The target is the antitoxin component of a toxin-antitoxin system, annotated as a ribbon-helix-helix domain protein. The site is mostly loop, bordered by a short stretch of helix, and mixes charged and hydrophobic side chains.

The target sequence, which may be one domain of the protein: MEKKIKTGEKEVKMVSIKVTEDFLDKFDLSVRYEAGTVLEFDEERAQDVVGRGLAEYAEPELPQG

The starting binder, an antibody Fv: VH: QVQLVQSGAEVKKPGSSVKVSCKASGGSIRGNPVSWVRQAPGQGLEWMGWIVPIYDMTNYAQKFQGRVIITADESSNTAYMELNSLKSEDTAVYYCAKQTGRSSSRNPDDPNYNGAIWGQGTMVTVSS VL: DIVLTQTPLSLPVSLGDQASISCRSSQSTVDSYGSSYVHWYLQKPGQSPKLLIYKASNRASGVPDRFSGSGSGTDFTLKISRVEAEDLGVYFCSQITLPLITTFGAGTKLELK

Numbering is sequential along each chain. Binder residues are marked heavy or light, and unmarked residues are the target's. Every structure and binding outcome here is a prediction from modeled complexes, not a measurement.

At the start, heavy S28 and R30 in CDR-H1 engage target E21, heavy G31 and P33 meet target L24, and heavy N32 hydrogen-bonds to R32. CDR-H2 reaches L24, K26, L29, R52 and L54. Heavy R102 in CDR-H3 rests against R32, and CDR-L3 covers L29 and S30. Each mutant is built on, and compared with, the best design so far, called the template.

In the mutant with heavy N32->Y, heavy P33->F and heavy V52->N, the binder's predicted hold on the target is weaker. The old residues bond to R32 or touch L24, but the mutant cannot be placed reliably, so its contacts are unknown. The aromatic rings may crowd this spot.

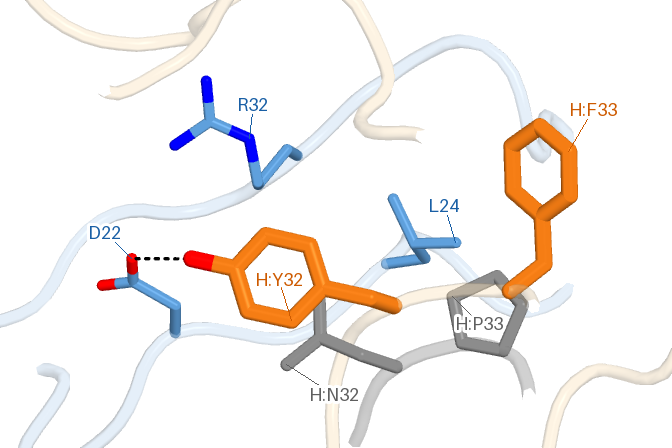
Heavy N32->Y and heavy P33->F near target D22, L24 and R32, with old side chains gray, new ones orange and target residues blue. In every panel, a dashed line is a polar contact in that particular model; the discussion ignores those that don't recur across predictions.

With heavy S28->H, heavy G31->Y and heavy Y55->W, computed affinity stays about level with the template. The new rings both reach F23, and the tryptophan keeps the hydrogen bond to the L24 backbone. However, the binder shifts, losing heavy G31's backbone pairing with L24 and contacts with R52. Gains and losses plausibly cancel, and the template stands.

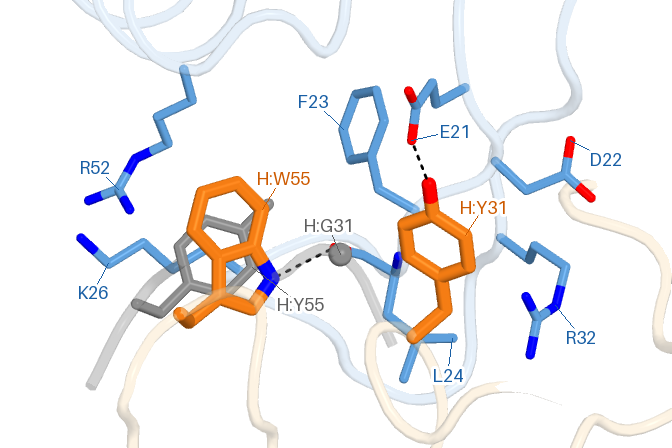
Heavy Y55->W and heavy G31->Y with target E21, F23, L24 and K26.

For heavy N32->L, the predicted binding outlook is positive. Asparagine offers a hydrogen bond to R32, whereas the similarly sized leucine nestles among D22, F23, L24 and R32. Heavy Q99 and the heavy T100 backbone now bond to R32, so the binder seems to bury hydrophobic surface without leaving that arginine unpartnered. This mutant becomes the template.

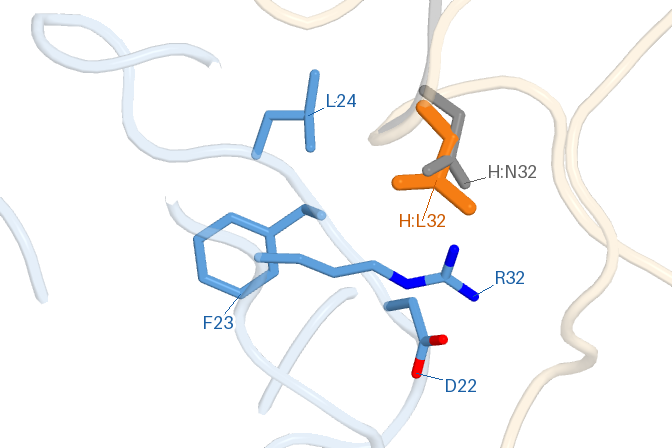
Heavy N32->L with target D22, F23, L24 and R32.

The bottom line on heavy R30->S, heavy R102->K and heavy S104->A is improved predicted binding. Heavy S30 gives up the arginine's salt bridge to E21 and its contacts with R52, but still touches L54. Where heavy R102 only brushes A35, the lysine pairs backbones with D22 and forms a salt bridge with E34. Heavy A104, at a previously idle position, pairs backbones with T20, and heavy S103 replaces heavy S28 as a partner for E21. Laying CDR-H3 along the target's main chain probably explains the gain, though no single substitution can be credited. All three carry forward.

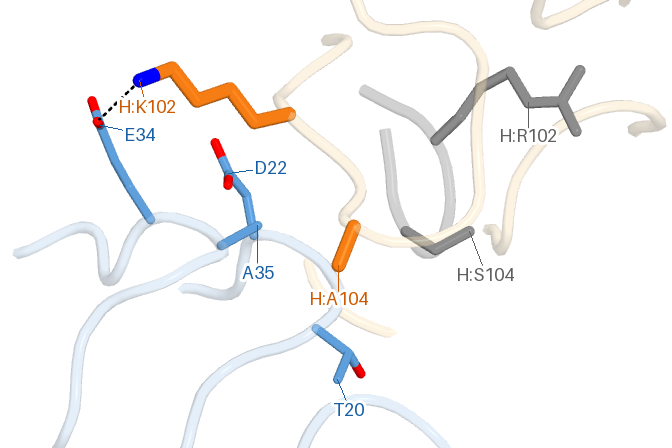
Heavy R102->K and heavy S104->A with target T20, D22, E34 and A35, the old binder overlaid on the new pose.

Heavy Q99->W with light S36->N appears to improve modeled binding. Heavy position 99 only grazes R32 before and after, light position 36 has no lasting contact either way, and heavy I54 loses touch with V49. The contacts do not explain this gain. Both substitutions join the template.

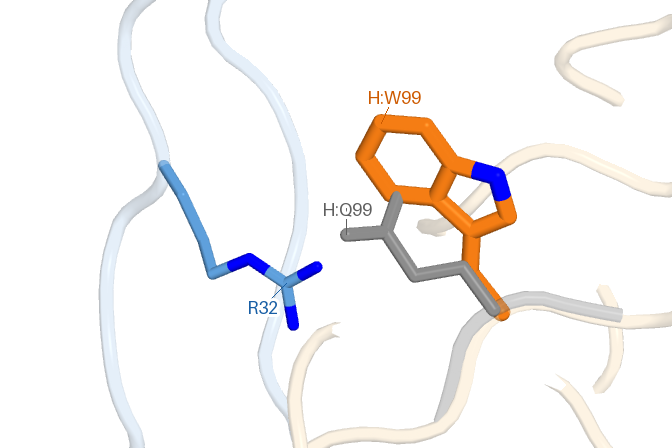
Heavy Q99->W beside target R32.

In the mutant with heavy G31->N, heavy L32->I and heavy K102->E, the computed interaction is greatly weakened. The binder shifts, and heavy N31 bonds to the backbone of D22 in place of L24. Isoleucine loses the leucine's snug fit, and glutamate abandons the backbone bonds to D22. A negative charge is probably unwelcome near E21, D22 and E34, although the three effects cannot be separated. None is kept.

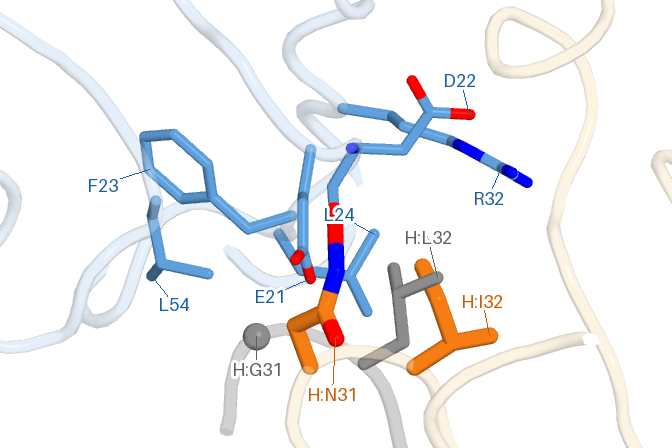
Heavy G31->N and heavy L32->I with target D22, F23, L24 and R32.

With heavy S30->A, heavy Y55->W and heavy S103->Q, the binder's expected hold is weaker. Alanine retains little of the contact with L54. Tryptophan reaches F23 and V49 and still bonds to L24, but lacks the tyrosine's bond to the K26 backbone. Glutamine lies against E21 without the serine's hydrogen bond, and heavy K102 loses its backbone pairing with D22. Extra packing apparently does not repay the lost bonds, so the template stays.

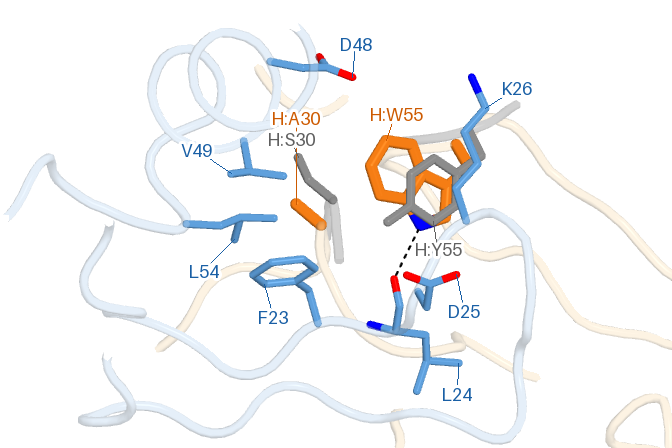
Heavy Y55->W and heavy S30->A with target F23, L24, K26, V49 and L54.

For heavy S30->D, heavy P33->I and heavy Y55->R, predicted affinity sinks far below the template's. The original residues contact L54 and the stretch from L24 to K26. No trustworthy arrangement emerges for the mutant, so the loss cannot be traced to a particular contact. It is set aside.

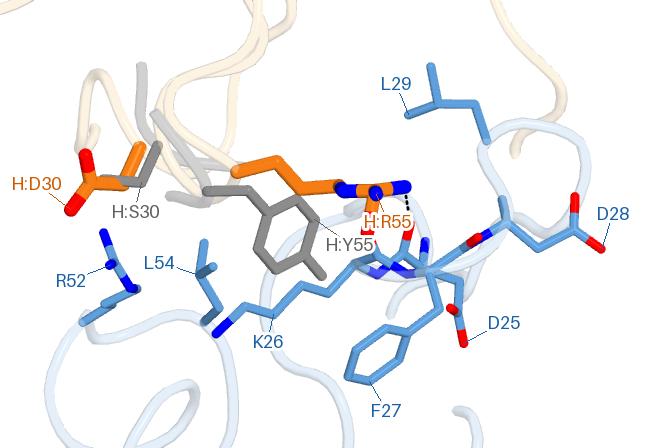
Heavy Y55->R and heavy S30->D with target D25, K26, R52 and L54.

The modeled outlook for heavy W99->R, heavy K102->R and heavy N114->S is strongly negative. Heavy R102 preserves the backbone bonds to D22, which suggests the trouble lies elsewhere. Heavy R99 replaces a neutral ring with a positive charge close to R32, while heavy S114 loses the asparagine's hydrogen bond to that same residue. Repulsion is a reasonable suspect, and the template is unchanged.

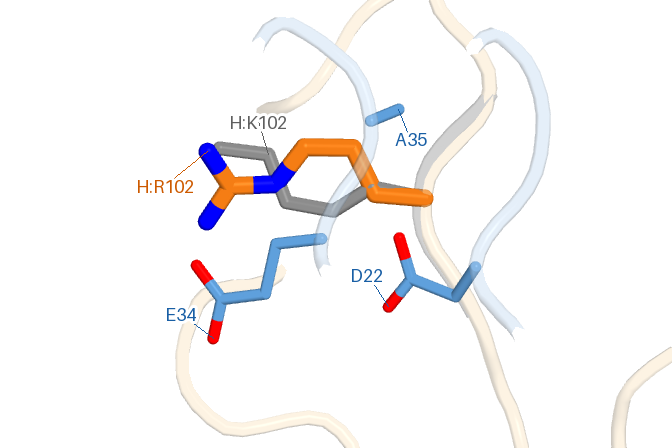
Heavy K102->R with target D22, E34 and A35.

Heavy T100->I comes down to poorer predicted binding. Both residues bond to R32 through the backbone, but farther along the loop heavy S103 releases E21 and heavy A104 stops resting on T20. Swapping a small polar side chain for a larger hydrocarbon may alter how CDR-H3 sits, which a new bond from the heavy S28 backbone to E21 does not seem to offset. Threonine stays.

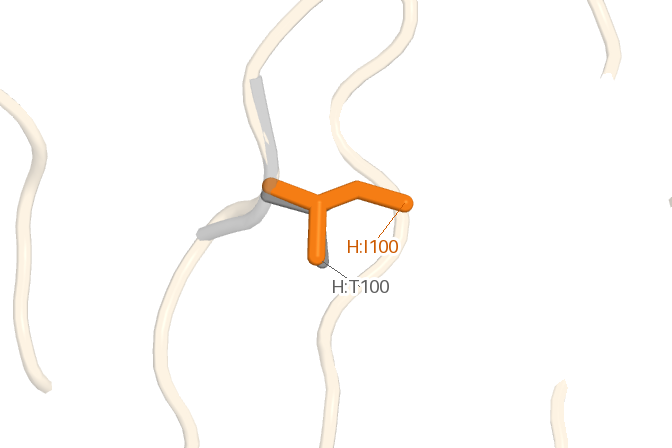
Heavy T100->I, with no target residue near enough to draw.

Heavy P33->G appears to impair computed binding severely. Proline presses its ring against L24 and restricts the backbone, while glycine hardly reaches L24 and is far more flexible. The binder moves, and although heavy V52 gains contact with L24 and L29, CDR-H3 loses its bonds to E21 and D22. Proline, which is retained, probably helps position the wider interface.

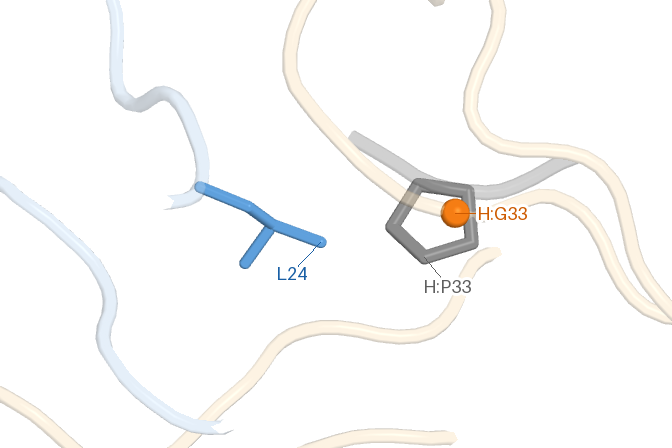
Heavy P33->G beside target L24.

In the light T29->L mutant, the predicted interaction is essentially preserved. Neither side chain makes a persistent contact from this CDR-L1 position, so the added hydrophobic surface presumably has nothing on the target to cover. The template keeps threonine.

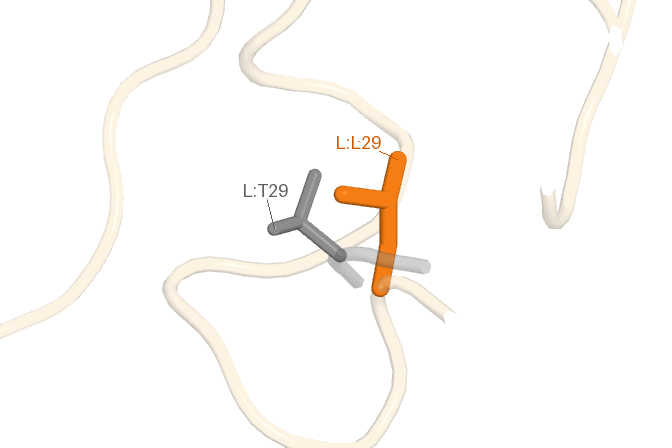
Light T29->L, with no target residue within drawing range.

With heavy S105->G and light S35->N, the modeled hold on the target is weaker. Glycine loses a faint contact with E21, and light position 35 stays out of the interface. Heavy S103 again loses its bond to E21, while heavy S28 and heavy Y113 pick up bonds to E21 and E34, respectively. A looser CDR-H3 is one possible cause. Neither substitution is kept.

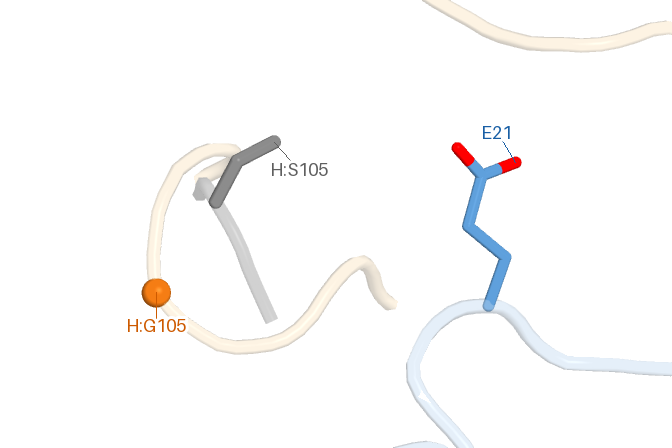
Heavy S105->G beside target E21.

The heavy N114->E mutant's predicted affinity stays roughly level with the template's. Glutamate might seem a natural partner for R32, but it only lies against the arginine, giving up the asparagine's hydrogen bond and approaching the like-charged E34. Together with a regained contact between heavy I54 and V49, these changes seem to balance. Asparagine remains.

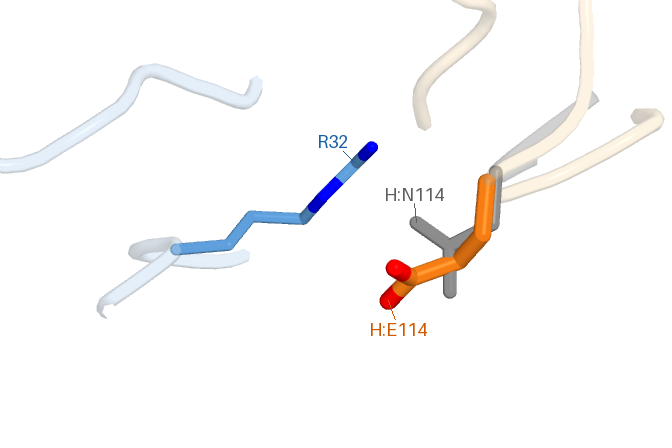
Heavy N114->E beside target R32.

For heavy T100->P, heavy S103->R and heavy N114->H, the computed outlook is negative. Proline keeps the backbone bond to R32, and arginine turns the serine's hydrogen bond with E21 into a salt bridge. Yet histidine lets go of R32, and heavy A104 no longer rests on T20. An attractive charge pair may not compensate for a poorer fit along the loop. The template is retained.

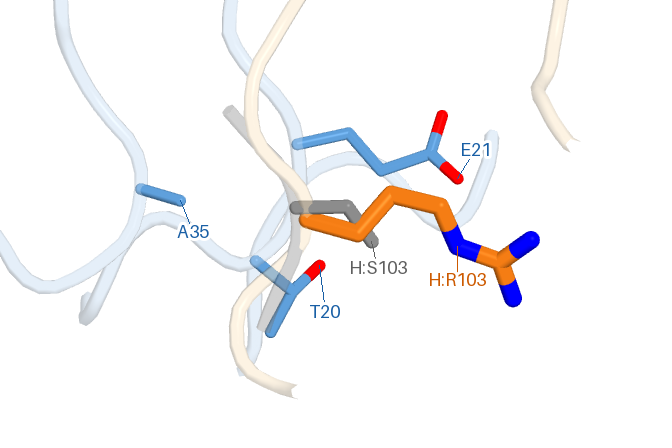
Heavy S103->R with target T20, E21 and A35.

The bottom line on heavy L32->F, heavy Y55->T and light Y33->F is much poorer predicted binding. Heavy F32 touches the same residues as leucine, but heavy T100 and heavy K102 lose their backbone bonds to the target, perhaps displaced by the larger ring. Heavy T55 still touches K26 but lacks the tyrosine's hydrogen bonds, and light F33 gains only a glancing contact with L29. These substitutions are dropped.

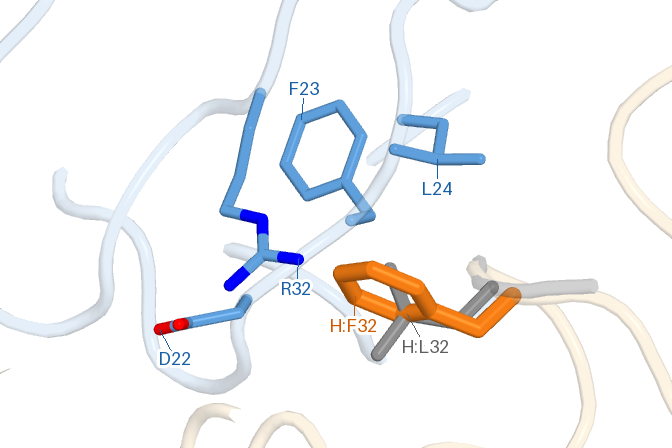
Heavy L32->F with target D22, F23, L24 and R32.

The best design overall carries heavy R30->S, N32->L, Q99->W, R102->K and S104->A, plus light S36->N. It is predicted to bind far better than the starting antibody, and its interface is modeled with confidence.

Its sequence: VH: QVQLVQSGAEVKKPGSSVKVSCKASGGSISGLPVSWVRQAPGQGLEWMGWIVPIYDMTNYAQKFQGRVIITADESSNTAYMELNSLKSEDTAVYYCAKWTGKSASRNPDDPNYNGAIWGQGTMVTVSS VL: DIVLTQTPLSLPVSLGDQASISCRSSQSTVDSYGSNYVHWYLQKPGQSPKLLIYKASNRASGVPDRFSGSGSGTDFTLKISRVEAEDLGVYFCSQITLPLITTFGAGTKLELK

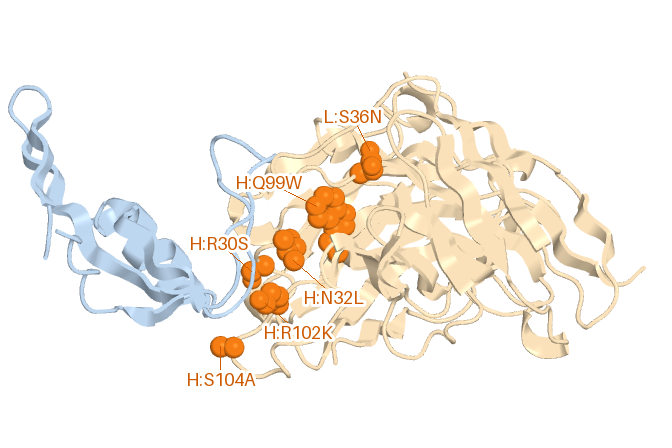
The whole final complex, with the target pale blue, the binder pale orange and side chains that differ from the start as orange spheres.

The predictions favor a compact hydrophobic center against F23 and L24, with leucine at heavy 32 and proline at heavy 33, each supported by a single substitution. Beside them, the best design keeps glycine at heavy 31 and tyrosine at heavy 55 bonded to the target's backbone. Heavy W50, heavy M57 and light L100 cover L29, while heavy I54 and heavy E74 meet R52, though these positions are untested.

They also favor a CDR-H3 lying along T20 to D22, with threonine at heavy 100, lysine at heavy 102, serine at heavy 103 for E21, and a small alanine at heavy 104. Heavy W99 and light N36 are favored as a pair, for unclear reasons. The clearest things to avoid are glycine at heavy 33 and isoleucine at heavy 100. Combined mutants also caution against aromatic bulk at heavy 32, replacing heavy Y55, positive charge at heavy 99 beside R32, and negative charge at heavy 102 beside the target's acidic loop.